# Designing a minibinder against a DUF4440 protein

The binder covers a mixed surface on the DUF4440 domain-containing protein from Paenibacillus rigui: a largely hydrophobic stretch of strands, one side of a neighboring helix, and loops bearing phenylalanines, with charged residues nearby.

Target sequence: MPKRRHRRRTLKRVKESGVLIRTKEVIGGQVMNPSIEAALLALKEKALEATRQGDSEFYRHYLAEGAIAVGPFGILDKEGIVAQMASGSTRFRSSKIEDTRVMALSSQSGLVTYKATFETSNEGGAKVSSMFVTTVYAQIDGVWQGVFYQQTPLQK

The starting design is a helical minibinder of 84 residues: AALTAGESMNLFWLVYIILAKDGTAEGKRAYEEARRAIDEVLERDDLSAREAAREFRRIVAEGARELGREPPESFEEYLDELAR

Folding the sequences together gives this model.
């Protein structure tokens, strides 16, 4: 019955946030099994950074094999999503992320949603576009992976 | 630049659907050629959104023609949105 292994099950093995991983028998290199909210927020930030860098190799591991992206122009499978990340000139050079929310759906699934706003790099505020983004995550074999992505472009 | 990063992502999403979704080597090659040409347009600072959209139309039409296809009406609708 693994319902509440929060800090208590590893409390005395944790000395400092994060540091105990190596010396106090914290499993998997994590200090504590972080809350689902904290885990998914961290994953969202890693994915945003990978998009800014055009890191398609990150996406090969970040995405579950059956992952899809849904948008106004159709559905991409994992191969198509990864191909998008290889397009270097479309990297997020700048973006504003607002209204982030996390919904834990189970102990091994949840979603993150936010509003992303982009401006042209030449003239701050000269052209602006926004979208809502939702990514659903599942923990598969102990690893959180993206399984479903949807974006809703907003009208100008 | 004529487009925001979000608009550029959506453009490449649509171009992938047009040229590469069938999974053929020819489609993937056409996508890569179109992507590179579109990237060059996006790097220019001297184009209006309308001028850039005209170039995107030309590039994608060339890629689609090489595959024996025509771009879908939804592509024209998207280009009209970009140009406003």
């Amino acid at each position: 019955m693994p319902k509440r292994r929060h800090r208590r099950r590893t409390l005395k093995r944790v000395k400092e946030s994060g540091v105990l991983i190596r010396t106090k028998e914290v499993i998997g290199g994590q200090v504590m099994n972080p809350s689902i909210e904290a885990a998914l927020l961290a994953l969202k930030e890693k994915a945003l950074e990978a998009t800014r860098q055009g890191d398609s190799e990150f996406y090969r591991h970040y995405l579950a094999e059956g992952a899809i992206a849904v948008g106004p122009f159709g559905i991409l499978d994992k191969e198509g999503i990864v191909a998008q990340m290889a397009s270097g000139s479309t990297r997020f050079r700048s973006s504003k992320i607002e209204d982030t929310r996390v919904m834990a759906l189970s102990s091994q699934s949840g979603l993150v949603t936010y509003k992303a706003t982009f401006e042209t790099s030449n003239e701050g505020g000269a052209k602006v576009s926004s979208m809502f983004v939702t990514t659903v995550y599942a923990q598969i074999d102990g690893v959180w992976q993206g399984v479903f992505y949807q974006q809703t472009p907003l009208q100008k | 630049a004529a487009l925001t990063a979000g608009e550029s992502m959506n453009l490449f999403w649509l171009v992938y659907i047009i040229l590469a979704k069938d999974g053929t080597a020819e489609g993937k090659r056409a996508y890569e050629e179109a992507r590179r040409a579109i990237d060059e347009v996006l790097e220019r600072d001297d184009l209006s959104a309308r001028e850039a959209a005209r170039e995107f139309r030309r590039i994608v039409a060339e890629g689609a023609r090489e595959l024996g296809r025509e771009p879908p009406e939804s592509f024209e609708e998207y280009l009209d949105e970009l140009a406003r």

All structures and binding outcomes here come from computation rather than experiment. Each step mutates the current lead, meaning the best design so far. Residues belong to the binder unless assigned to the target.

## 1. A2N/G6L

The backbone of loop residue Ala2 hydrogen-bonds to target Lys127, while Gly6 in helix 1 grazes target Phe118 and Met131. The predicted effect of A2N/G6L is strongly unfavorable for binding. No reliable pose emerges. Leucine may crowd the target's strands, but the mutations are not tested separately here.

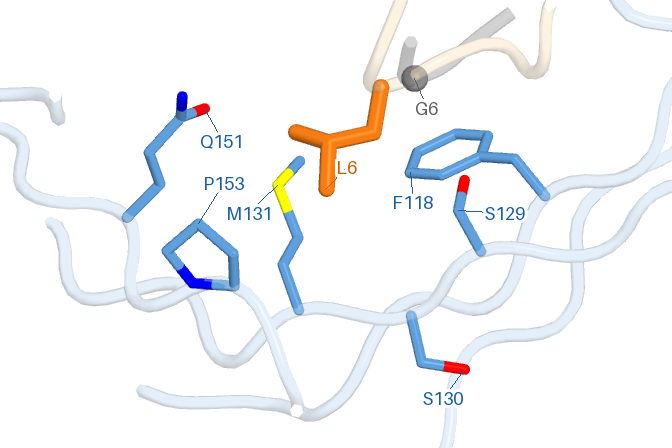
G6L beside target Phe118 and Met131, with the old side chain gray, the new one orange and target residues blue. Dashes in these pictures mark polar contacts in a single prediction; a bond that most other predictions lack is treated as absent in the text.

## 2. Y16F/K28R/L82E

Tyr16 in helix 1 rests on target Leu76, Gly80 and Ala83. Lys28 in helix 2 pairs with target Glu79, and the Leu82 backbone in helix 4 hydrogen-bonds to target Lys127. Given these mutations, predicted binding drops sharply. The binder cannot be placed with confidence, leaving the lost tyrosine hydroxyl as just one possible cause.

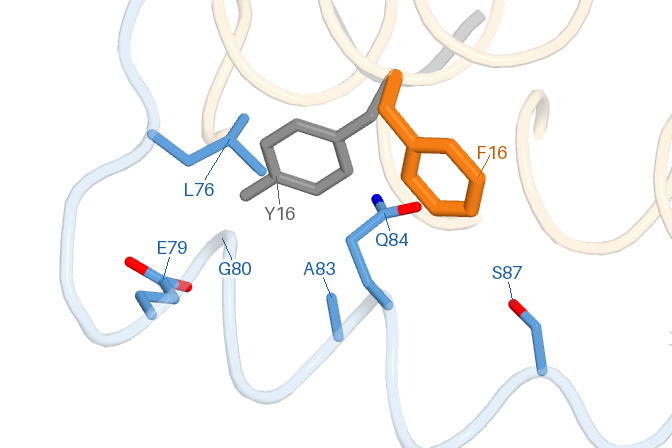
Y16F overlaid on the earlier pose, near target Leu76, Gly80 and Ala83.

## 3. A2E

Ala2 meets target Lys127 through its backbone. Carrying A2E, the binder is predicted to bind less well than the current lead. Glu2 only brushes target Asn122, and Thr4 loses contact with target Glu119, Val128 and Ser129. The larger, charged side chain may unsettle this loop.

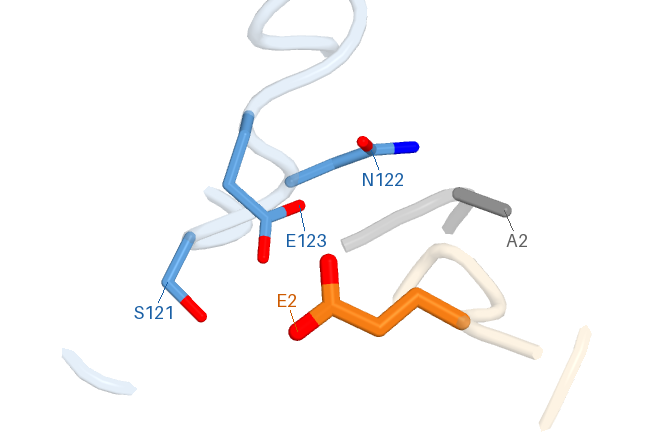
A2E near target Ser121, Asn122 and Glu123.

## 4. Y16L

Tyr16 lies across target Leu76, Gly80 and Ala83. For Y16L, the computed binding verdict is strongly unfavorable. No dependable pose results, suggesting that hydrophobicity alone cannot replace a flat ring with a polar group.

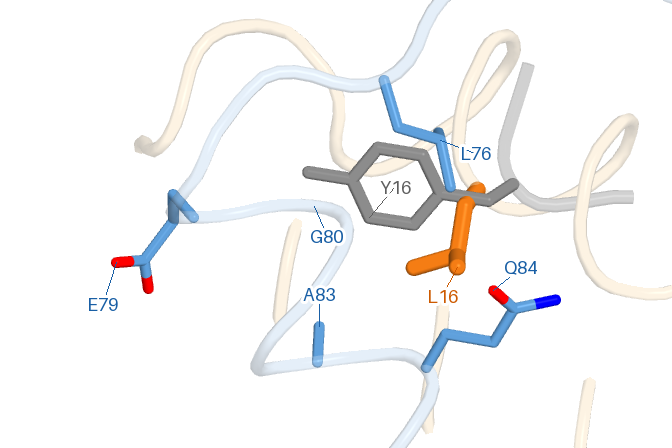
Y16L facing target Leu76, Gly80 and Ala83.

## 5. Y16Q

The same tyrosine, spanning target Leu76 and the adjacent helix, becomes glutamine. Variant Y16Q is modelled as a weaker binder. Gln16 still touches target Leu76 and Gly80, and hydrogen-bonds to target Gln84 and the Gly80 backbone. Contact with target Ala83 disappears, as do several Thr4 contacts. The new bonds apparently do not make up for the ring.

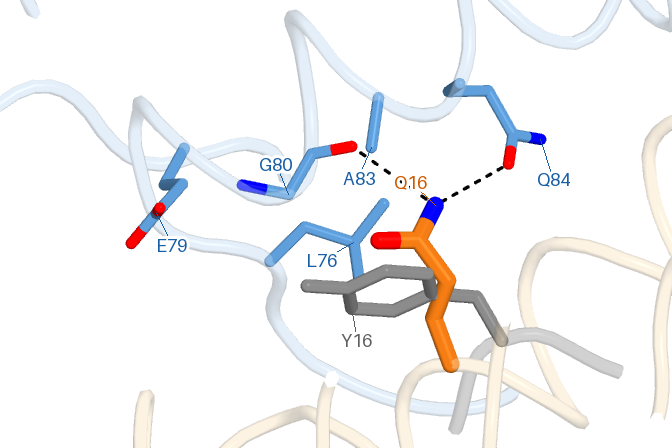
Y16Q among target Leu76, Gly80 and Gln84.

## 6. D39N

Asp39 in helix 2 touches and hydrogen-bonds to target Ser89. The expected effect of D39N is unfavorable for binding. Asn39 merely skims target Ser87, Glu7 loses its salt bridge to target Lys127, and Thr4 sheds contacts. In this pose, a carboxylate may be the better partner for the serine hydroxyl.

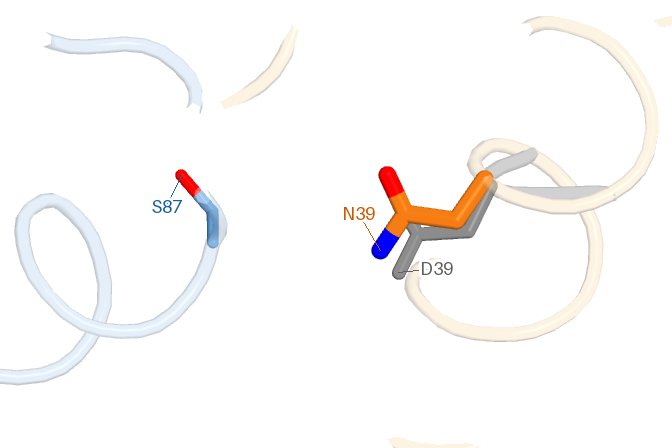
D39N near target Ser87, with the old binder overlaid on the new pose.

## 7. A5L/Y78L/R84G

Ala5 in helix 1 contacts target Phe92, Tyr78 in helix 4 contacts target Phe73, and terminal Arg84 has no lasting partner. With A5L/Y78L/R84G, predicted binding falls steeply. The complex is too uncertain to interpret, though crowding at position 5 or lost aromatic packing at 78 could contribute.

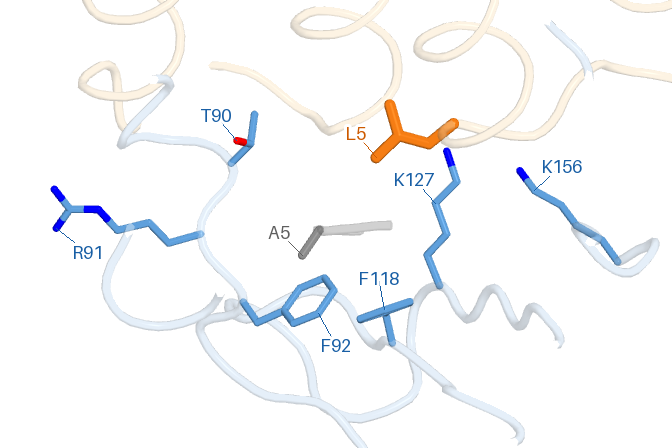
A5L overlaid on the earlier pose, near target Phe92 and Phe118.

## 8. I17S/Y31A/Y78F

Ile17 in helix 1 sits against target Leu76, Tyr31 in helix 2 grazes target Ala83 and Gln84, and Tyr78 meets target Phe73. Carrying these mutations, the binder is severely impaired in predicted binding. No convincing pose forms. Placing polar serine against a leucine is one plausible cost.

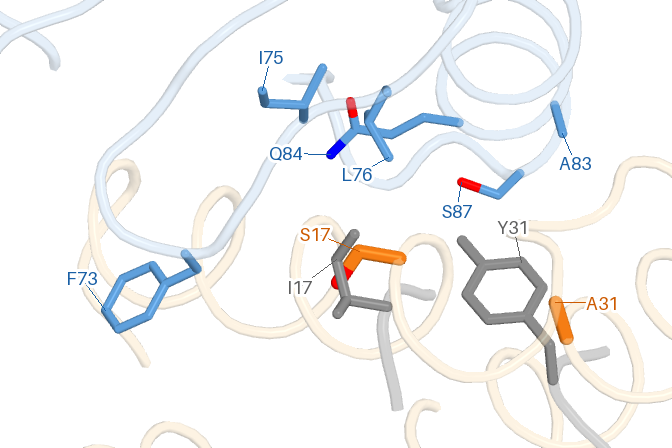
I17S and Y31A near target Leu76, Ala83 and Gln84.

## 9. A5R/F12H/Y31S

Ala5 touches target Phe92, Phe12 in helix 1 touches target Thr90, and Tyr31 brushes the target's helix. For this combination, the computed binding verdict is unfavorable. Arg5 packs more widely and hydrogen-bonds to the backbone of target Thr90 and Arg91. His12 meets target Ser87 and Ser89, while Ser31 falls out of contact and Thr4 loosens. These contacts do not single out a cause.

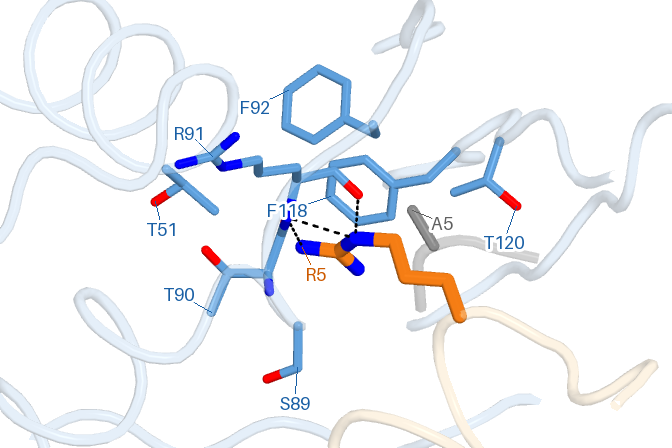
A5R among target Thr90, Arg91, Phe92 and Phe118.

## 10. T4Q/A5V/D39E

Loop residue Thr4 nestles against target Phe118, Glu119, Lys127 and Val128 and hydrogen-bonds to target Ser129. Ala5 meets target Phe92, and Asp39 bonds to target Ser89. The variant is modelled as a compromised binder. Gln4 bonds to the backbone of target Val128, Val5 adds target Phe118, and Glu39 scarcely reaches target Ser87. Glu7 and Asn10 lose polar links to target Lys127 and Gln151, so the extra bulk may disturb helix 1.

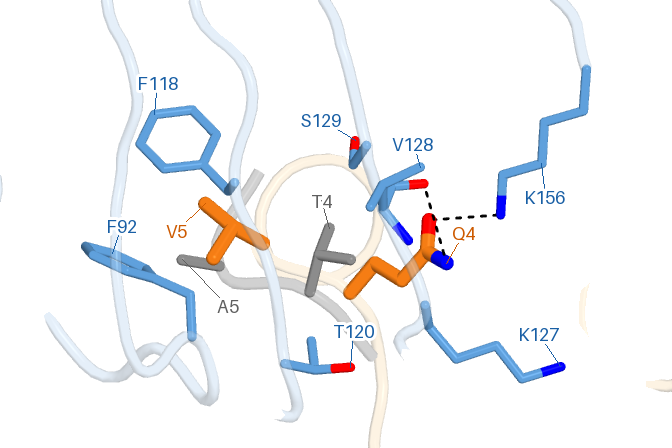
T4Q and A5V near target Phe92, Phe118, Lys127 and Val128.

## 11. N10M/Y16N/D39L

Asn10 in helix 1 touches target Phe73 and hydrogen-bonds to target Gln151. Tyr16 covers target Leu76, Gly80 and Ala83, and Asp39 bonds to target Ser89. The predicted effect of the three mutations is very unfavorable for binding. No trustworthy pose remains, perhaps because hydrogen bonds and ring packing are removed together.

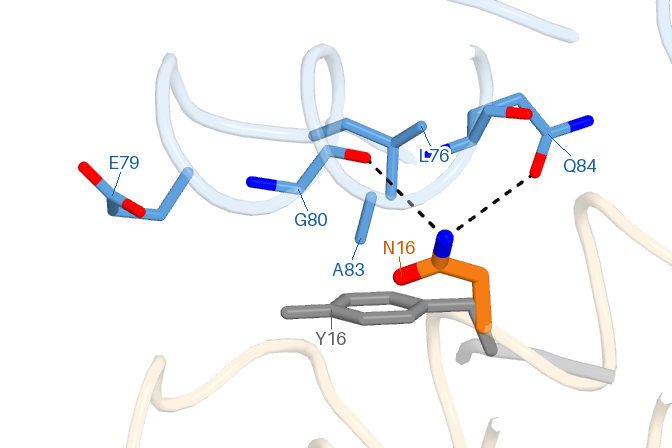
Y16N opposite target Leu76, Gly80 and Ala83.

## 12. Y16W

Tyr16, on target Leu76, Gly80 and Ala83, becomes tryptophan. Given Y16W, predicted binding rises, and the variant becomes the current lead. Trp16 keeps those contacts and adds target Glu79. Its broad indole probably suits the shallow surface over the target's glycine. Thr4 loses the same contacts as in step 3, so that loss alone need not make a design worse.

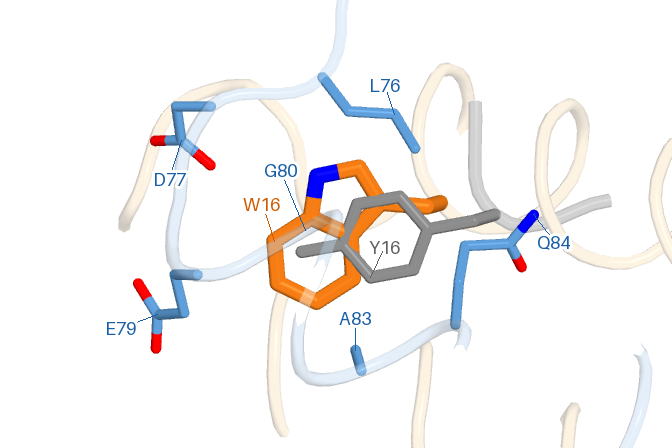
Y16W against target Leu76, Glu79, Gly80 and Ala83.

## 13. F12L/L14A/D39N

Phe12 now rests on target Ser87 and Ser89, Leu14 in helix 1 touches target Phe73, and Asp39 lacks a stable partner. Carrying F12L/L14A/D39N, the binder improves in predicted binding, and all three mutations are kept.

The pose shifts. The Leu12 backbone hydrogen-bonds to target Gln84, Ala14 still meets target Phe73, and Asn39 bonds to the backbone of target Ser87. Thr4 regains packing against the target's strands. Smaller side chains may let helix 1 settle differently, though no single mutation can be credited. Unlike in step 6, D39N has no bond to target Ser89 to give up.

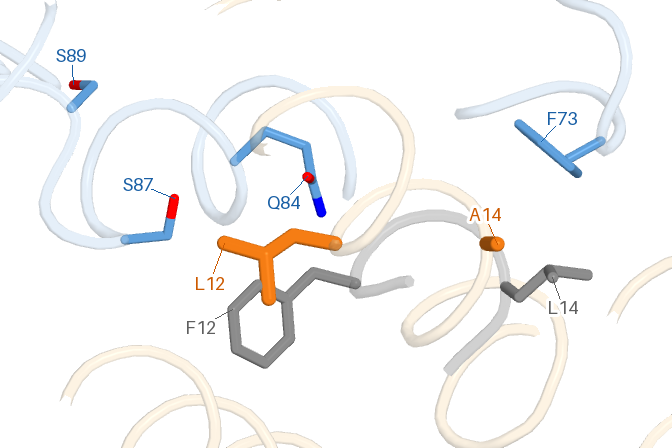
F12L and L14A near target Phe73, Gln84, Ser87 and Ser89.

## 14. A2N/A5G/I17V

Ala2 now grazes target Asn122 and Lys127, Ala5 contacts target Phe92 and Phe118, and Ile17 meets target Gly74. For these mutations, the computed binding verdict is unfavorable. Asn2 hydrogen-bonds to target Thr120 and Val17 retains target Gly74, but Gly5 hardly reaches either phenylalanine, and Tyr31 loses a bond to target Gln84. Thinner hydrophobic packing may be responsible.

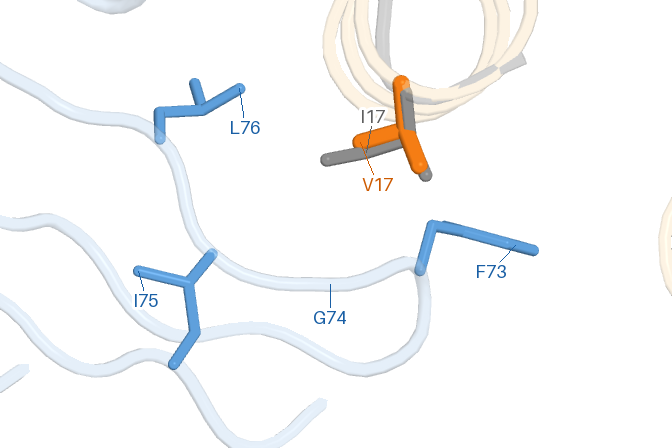
I17V beside target Phe73, Gly74 and Leu76.

## 15. S74R/Y78H

In helix 4, Ser74 makes no persistent contact and Tyr78 leans on target Phe73. Variant S74R/Y78H is modelled as an improved binder and becomes the current lead. Both new side chains touch target Phe73, and Arg74 hydrogen-bonds to its backbone. Ile17 and Ile18 also close around it. Enclosing this ring more fully likely helps, although each mutation's share is unknown.

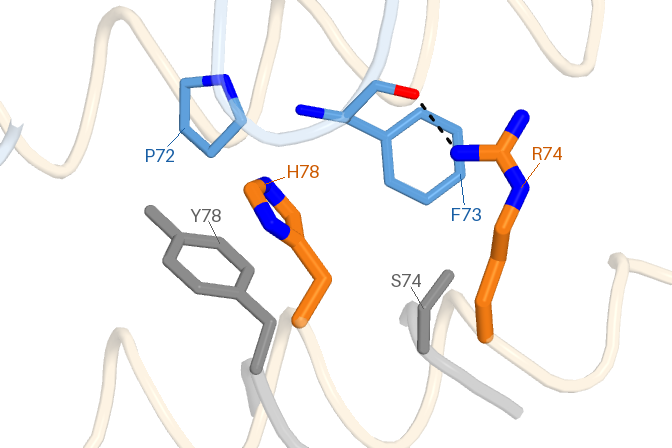
S74R and Y78H beside target Pro72 and Phe73.

## 16. A5G

Ala5 sits against target Phe92. The predicted effect of A5G alone is strongly unfavorable for binding. Gly5 makes a backbone hydrogen bond to target Thr120, but the phenylalanine contact goes, along with Thr4 packing on target Phe118, Glu119 and Val128. Alanine's methyl group probably both fills space and steadies the start of helix 1.

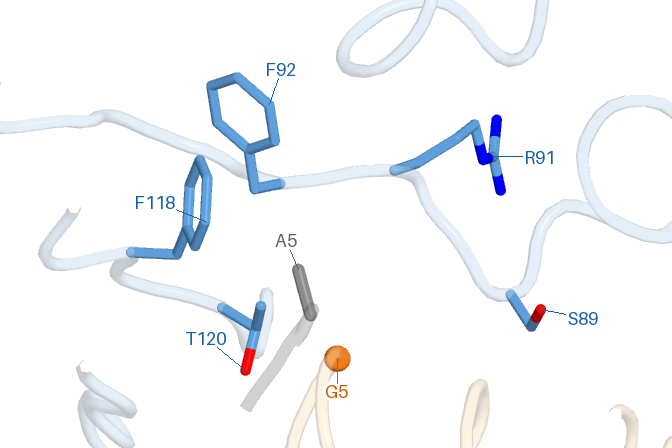
A5G near target Phe92, Phe118 and Thr120.

## 17. G6L

Gly6 lies just within reach of target Phe118 and Met131. Given G6L, predicted binding drops sharply. Leu6 presses on target Ser129, while Glu7 loses that contact and its salt bridge to target Lys156, and Ile17 leaves target Phe73. Leucine seems too bulky for this close approach, consistent with step 1.

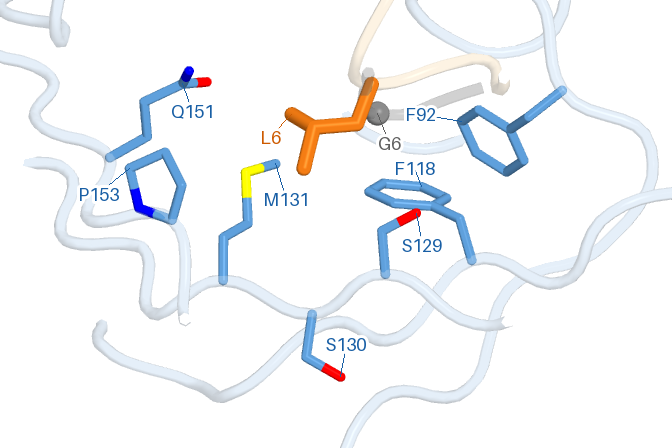
G6L among target Phe118, Ser129 and Met131.

## The final design

The best design comes from step 15 and carries F12L/L14A/Y16W/D39N/S74R/Y78H. It is predicted to bind far better than the start, with a confidently modelled interface.

Final sequence: AALTAGESMNLLWAVWIILAKDGTAEGKRAYEEARRAINEVLERDDLSAREAAREFRRIVAEGARELGREPPERFEEHLDELAR

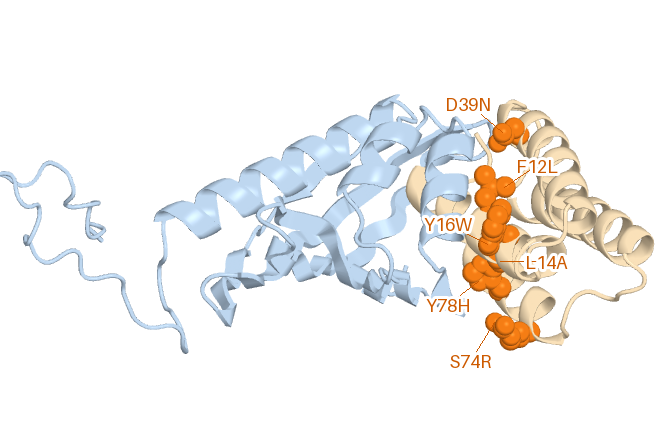
The final complex, with the target pale blue, the binder pale orange and side chains that differ from the start as orange spheres.

## What this target wants

Helix 1 carries the modelled interface. Trp13, never mutated, lies on target Ala69, Val70, Gly71, Leu76 and Tyr149. Beside it, the predictions favor a broad aromatic at position 16, with tryptophan ahead of tyrosine. They also favor surrounding target Phe73, here with Ala14, Ile17, Ile18, Arg74, Phe75 and His78.

Polar contacts complete the site: Thr4 with target Ser129, Glu7 with target Lys127 and Lys156, Asn10 with target Gln151, and Lys28 with target Glu79. Leu12, Ala14 and Asn39 are supported only as a group, as are Arg74 and His78.

Where helix 1 begins, the predictions favor alanine at position 5 and glycine at 6. They argue against glutamate at 2, glycine at 5, leucine at 6, and smaller, nonaromatic side chains at 16. Larger residues at 5 also fare poorly, though they are tested only alongside other mutations.